Reading a minibinder's interface with ribonuclease VapC

The starting design is a 65-residue minibinder that lays two helices against a mostly helical surface of its target, ribonuclease VapC from Sphingomonas. All structures and binding effects here are model predictions, so experiments might show something different.

The target sequence is: MICSATGRTDVPVIAVDTNVLIRLIVGDDPDQVAVALDLAARDVFYVSFTVLEEVEWVLRSRFGYGRDQIVTALRALPDLLSLRYEDDDDARWAIERYALSGELADYLHIASARAAGRFATFERRLTRRAGPDAPVPVETLG

The starting binder sequence is: LTIEKVLGLFALQLKLKIGDTTDPEVRREAVDTIEAILTLYLDGVGAPEEDRRKAREFVARARAA

On the binder's first helix, Leu9, Leu12 and Leu16 cover a stretch of the target that includes Leu24, Leu80, Ala73 and Tyr65. Binder Gln13 and Lys17 form hydrogen bonds to the target backbone at Leu24, Val26 and Gly27. On the second helix, Ile37, Leu40 and Tyr41 lie along target Pro30, Val33 and Leu37. Each variant is compared with the parent sequence, meaning the best design so far.

How does a variant with arginine in place of Gly44, on the binder's second helix, compare with the starting design? It outperforms it in predicted affinity. Glycine makes no lasting contact, whereas arginine reaches target Val35 and forms a salt bridge with target Asp38. Pairing opposite charges probably helps, as may new contacts from binder Tyr41 and Val45. Arg44 is carried forward.

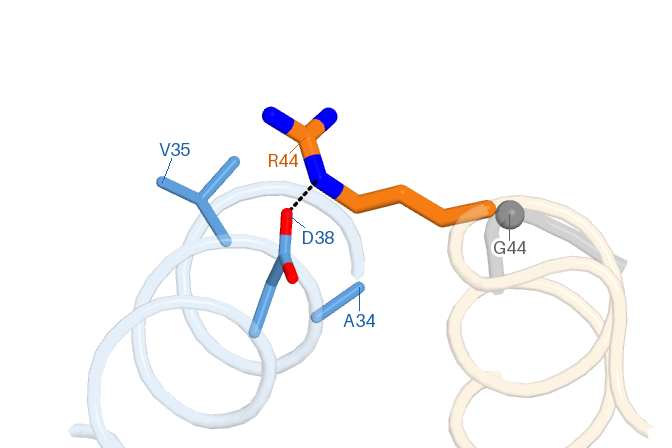
Arginine (orange) in place of binder Gly44 (gray), with target Ala34, Val35 and Asp38 in blue. Each close-up shows one of several predicted models, with close polar atoms joined by dashes; the text goes by what most predictions agree on, which may be fewer bonds.

What does serine in place of that Arg44 do to affinity? It reduces it, according to the model. Serine is short and uncharged, and both the salt bridge to target Asp38 and the contact with target Val35 disappear. Polarity alone seems insufficient here, so Arg44 stays.

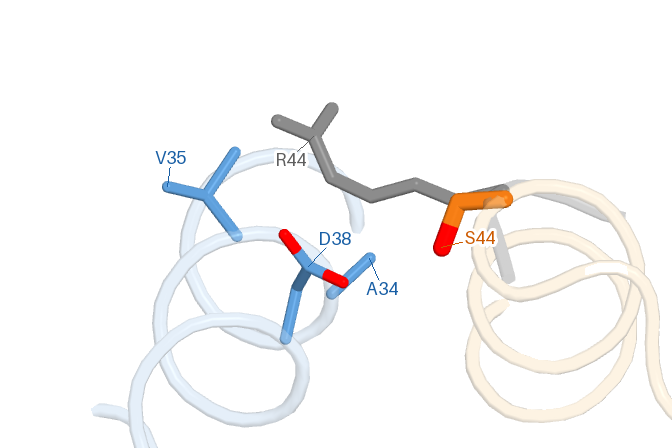
Serine in place of binder Arg44, with target Ala34, Val35 and Asp38.

Would isoleucine in place of Tyr41, one turn earlier on the same helix, disrupt binding? Yes, predicted binding weakens. Isoleucine still meets target Ala34 and Leu37, but binder Arg44 loses its contacts, including the salt bridge. The tyrosine ring may help position the arginine, and it is retained.

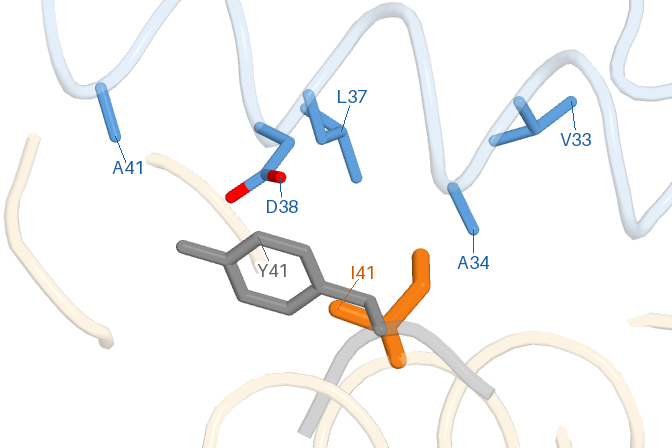
Isoleucine in place of binder Tyr41, with target Ala34, Leu37 and Asp38.

How does phenylalanine in place of Leu9, on the first helix, compare with the parent sequence? It falls far short in computed affinity. The ring keeps leucine's contacts with target Leu24, Leu37 and Leu80 and adds Leu81, which binder Leu1 stops touching. That exchange hardly explains so large a drop, though a rigid ring may fit poorly among these leucines. Leu9 remains.

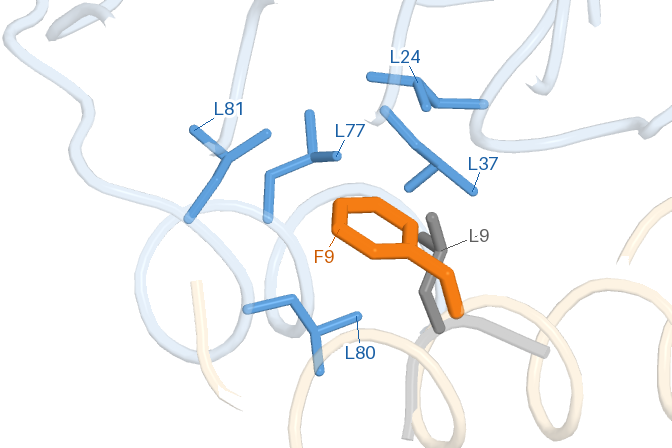
Phenylalanine in place of binder Leu9, with target Leu24, Leu37, Leu80 and Leu81.

What happens to affinity with phenylalanine in place of Leu12, a turn further along? It is predicted to fall. In the parent sequence, this leucine rests on target Ala73, while the ring also reaches Thr72 and Leu80. However, binder Lys5 loses target Leu80 and binder Gln13 loses target Gly27, suggesting that the added bulk unsettles its neighbours. The edit is dropped.

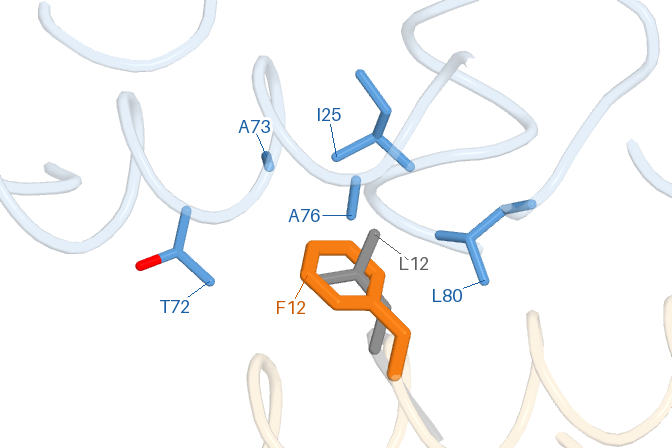
Phenylalanine in place of binder Leu12, with target Thr72, Ala73 and Leu80.

Would isoleucine in place of Val6, early in the first helix, disrupt binding? No, modelled binding looks undisturbed. Either side chain only grazes target Leu37, so the extra carbon seems to have little to do. Binder Leu9 loses its contact with that same leucine at no evident cost. The parent sequence keeps Val6.

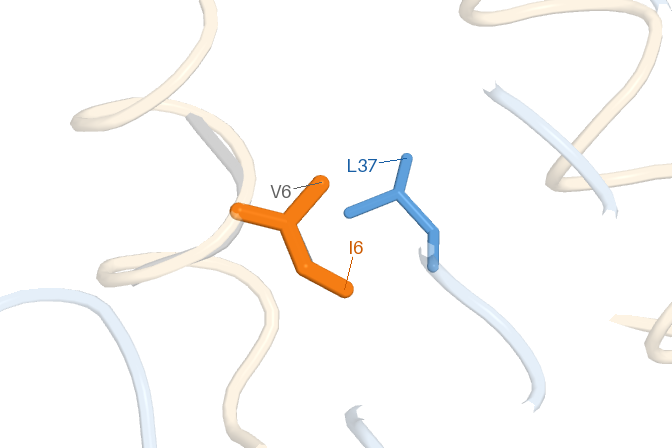
Isoleucine in place of binder Val6, with target Leu37.

How does tyrosine in place of Leu12 measure up against the parent sequence? Its predicted affinity is much lower. Tyrosine forms hydrogen bonds to the backbone of target Thr72 and Ala73 and touches Ala76 and Leu80. Meanwhile, binder Leu9 loses target Leu24 and Leu37, and binder Lys5 again loses target Leu80. Both rings tried here appear to gain local contacts at the expense of the surrounding fit. Leu12 stays.

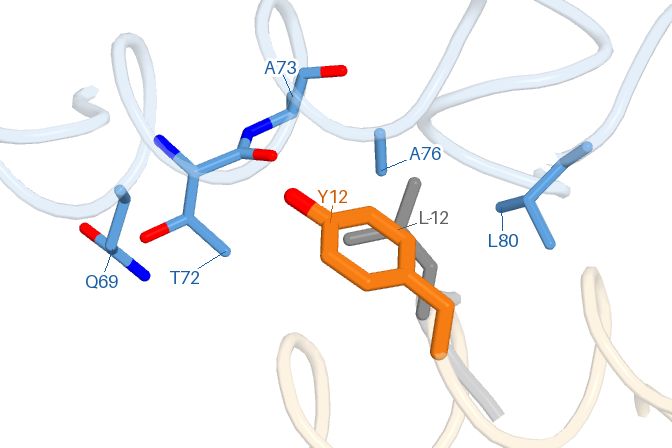
Tyrosine in place of binder Leu12, with target Thr72, Ala73, Ala76 and Leu80.

What does histidine in place of Gly19, in the loop after the first helix, do to affinity? It raises the computed affinity. Glycine only brushes target Gln69, whereas histidine lies against it and forms a hydrogen bond to target Asp68. Binder Leu12 also gains target Thr72, Ala76 and Leu80. These additions apparently outweigh the contacts lost by binder Gln13 and Leu16, and His19 joins Arg44 in the parent sequence.

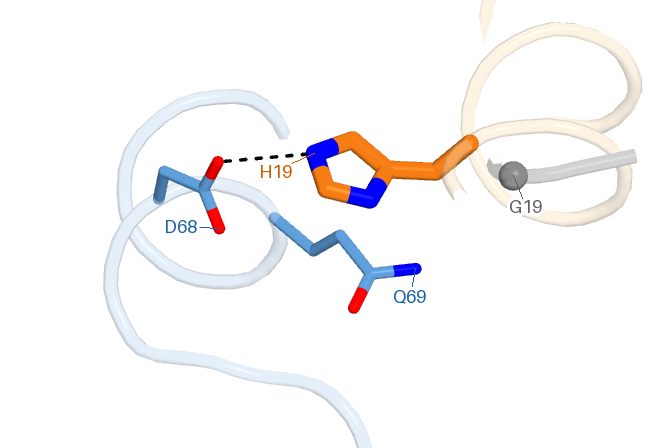
Histidine in place of binder Gly19, with target Asp68 and Gln69.

Would isoleucine in place of Leu1, at the binder's amino terminus, disturb binding? No, binding is expected to stay about the same. Leucine touches target Leu37, Ala40 and Ala41, and isoleucine keeps only Ala41. Chain ends are often mobile, which may be why these contacts matter little. Leu1 is left as it is.

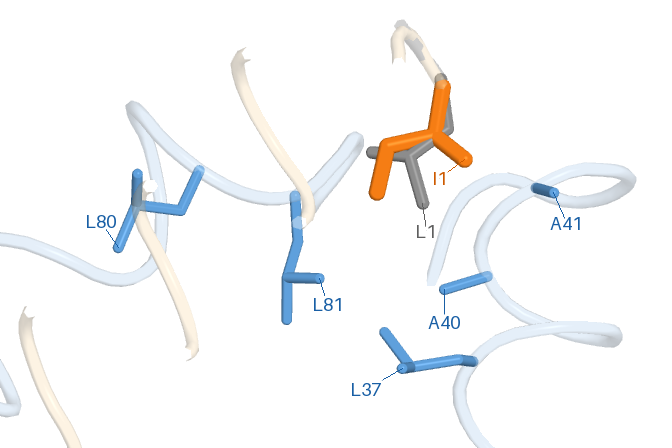
Isoleucine in place of binder Leu1, with target Leu37, Ala40 and Ala41.

With His19 now present, how does isoleucine in place of Tyr41 compare with the parent sequence? It again falls short in predicted affinity. Tyrosine here touches target Ala34, Leu37 and Asp38, but isoleucine misses Asp38, and binder Arg44 loses its close fit against target Val35 and Asp38. This supports the idea that the two binder residues work together, and Tyr41 is kept.

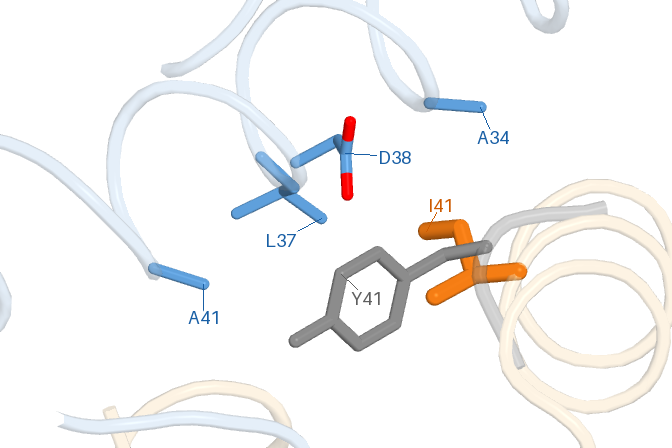
Isoleucine in place of binder Tyr41, with target Ala34, Leu37, Asp38 and Ala41.

What does threonine in place of Leu16, late in the first helix, do to affinity? It sharply reduces it in the model. Leucine lies against target Tyr65 and Gln69, with a backbone hydrogen bond to the latter. Threonine keeps only the Tyr65 contact, and binder Leu12 loses target Thr72, Ala76 and Leu80. Being shorter, more polar and less suited to helices, threonine probably loosens this whole stretch. Leu16 remains.

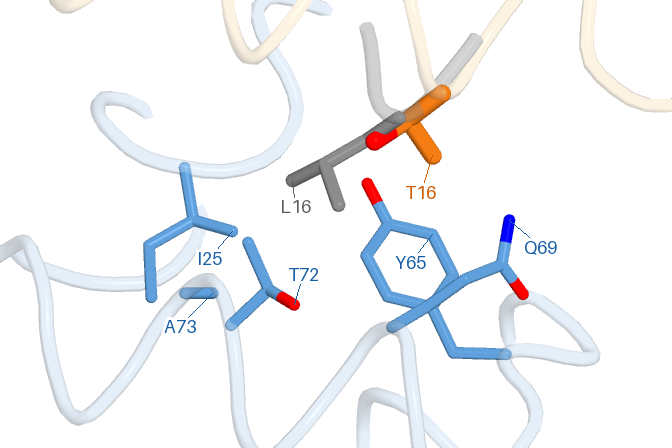
Threonine in place of binder Leu16, with target Tyr65, Gln69 and Thr72.

Would tyrosine in place of the neighbouring Lys17 disrupt binding? Yes, computed binding suffers. Lysine donates hydrogen bonds to the backbone of target Val26 and Gly27, where a helix gives way to a loop. Tyrosine finds no stable partner, and a new contact between binder Phe10 and target Val33 does not appear to compensate. An amine on a flexible chain likely suits these backbone oxygens better, so Lys17 stays.

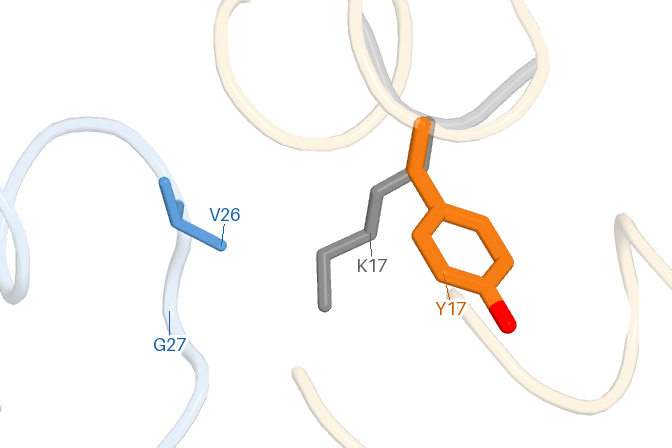
Tyrosine in place of binder Lys17, with target Val26 and Gly27.

How does lysine in place of His19, in the binder's loop, compare with the parent sequence? It trails in modelled affinity. Lysine touches target Tyr65, giving up Gln69 and the hydrogen bond to Asp68, while binder Leu12 and Lys15 both lose target Thr72. A positive charge near an aspartate does not guarantee a salt bridge, and histidine's shape may matter more. His19 is retained.

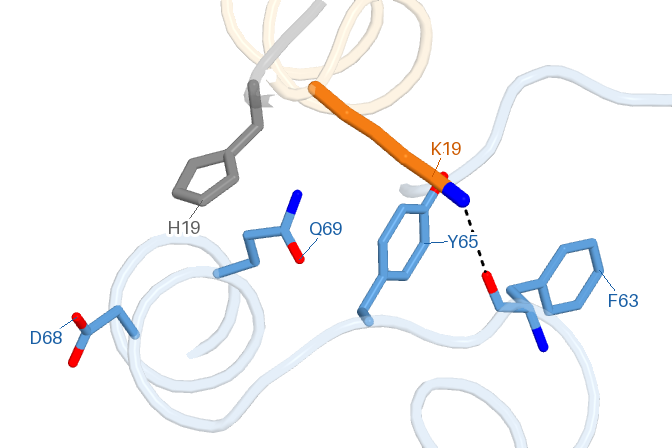
Lysine in place of binder His19, with target Tyr65, Asp68 and Gln69.

What does tyrosine in place of Lys5, near the start of the first helix, do to affinity? It lowers the predicted affinity. Lysine leans on target Leu80, presumably through the hydrocarbon part of its side chain. The stiffer tyrosine only skims target Ala5, Asp79 and Leu80, and that looser fit may explain the decline. The edit is set aside.

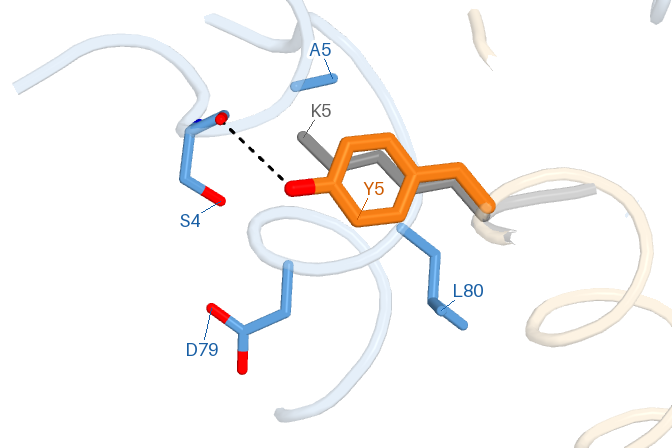
Tyrosine in place of binder Lys5, with target Ala5, Asp79 and Leu80.

Would isoleucine in place of Leu12 disrupt binding? Yes, binding is predicted to weaken. Leucine now spans target Thr72, Ala73, Ala76 and Leu80, while isoleucine reaches only the alanines. Binder Lys15 loses target Thr72, and the backbone hydrogen bond of binder Leu16 shifts from target Gln69 to Tyr65. Since leucine and isoleucine are the same size, branching seems to matter as well as bulk. Leu12 is kept.

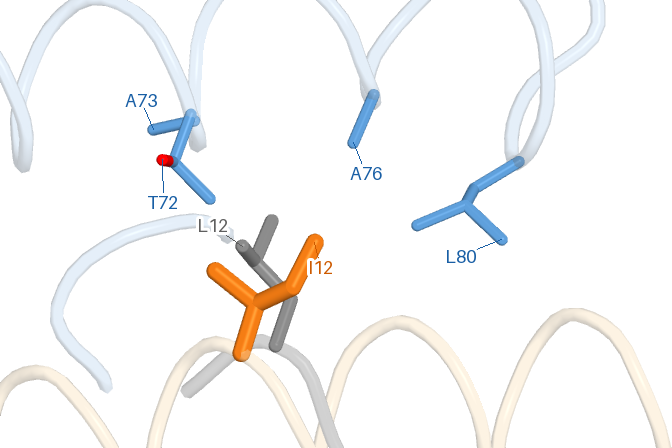
Isoleucine in place of binder Leu12, with target Thr72, Ala73, Ala76 and Leu80.

How does methionine in place of Phe10, on the first helix, compare with the parent sequence? It comes out ahead in predicted affinity. Phenylalanine rests against target Leu37, which methionine scarcely reaches, but binder Gln13 regains target Gly27 and binder Ala36 meets target Pro30. The local contact does not explain the gain, though a more flexible side chain may let both helices settle. Met10 is carried forward.

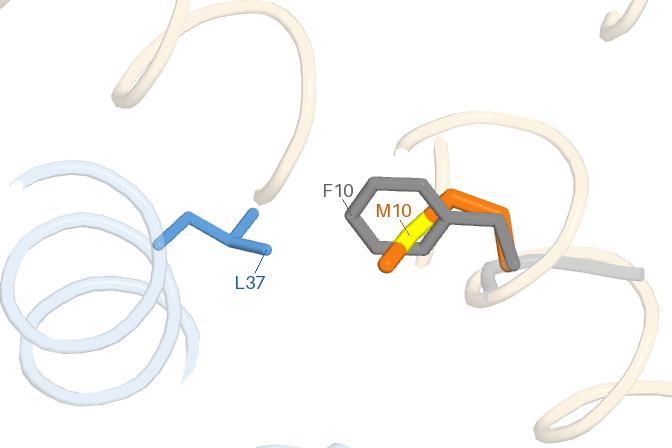
Methionine in place of binder Phe10, with target Leu37.

The best design overall combines Met10, His19 and Arg44. It is predicted to bind far better than the starting design, and its interface is modelled with confidence.

Its sequence is: LTIEKVLGLMALQLKLKIHDTTDPEVRREAVDTIEAILTLYLDRVGAPEEDRRKAREFVARARAA

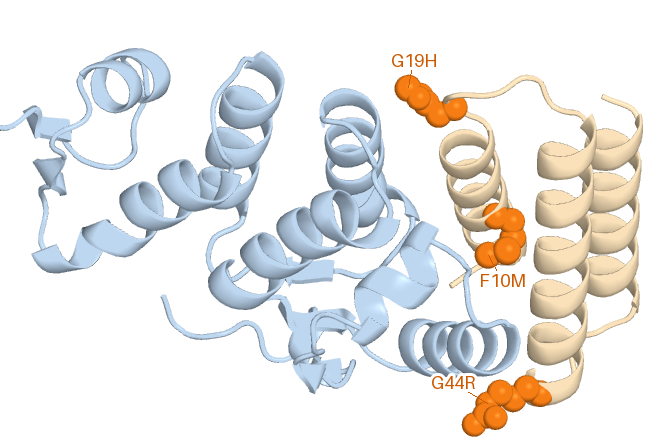
The whole final complex, with the target pale blue, the binder pale orange, and binder Met10, His19 and Arg44 as orange spheres.

For this target, the predictions favor a row of leucines at binder positions 9, 12 and 16, flanked by polar side chains with specific partners. Lys17 meets the target backbone at Val26 and Gly27, His19 meets target Asp68, and Arg44 pairs with target Asp38, apparently supported by binder Tyr41. They also favor keeping binder Lys5 against target Leu80 and using methionine over phenylalanine at position 10, while positions 1 and 6 tolerate isoleucine.

The same predictions argue against aromatic rings at binder positions 9 and 12, tyrosine at 5 or 17, lysine at 19, and very short side chains at 44. They also disfavor the side chains branched close to the backbone that are tried at 12, 16 and 41. An edit is best judged by what happens to its neighbours as well as by the contacts it makes itself.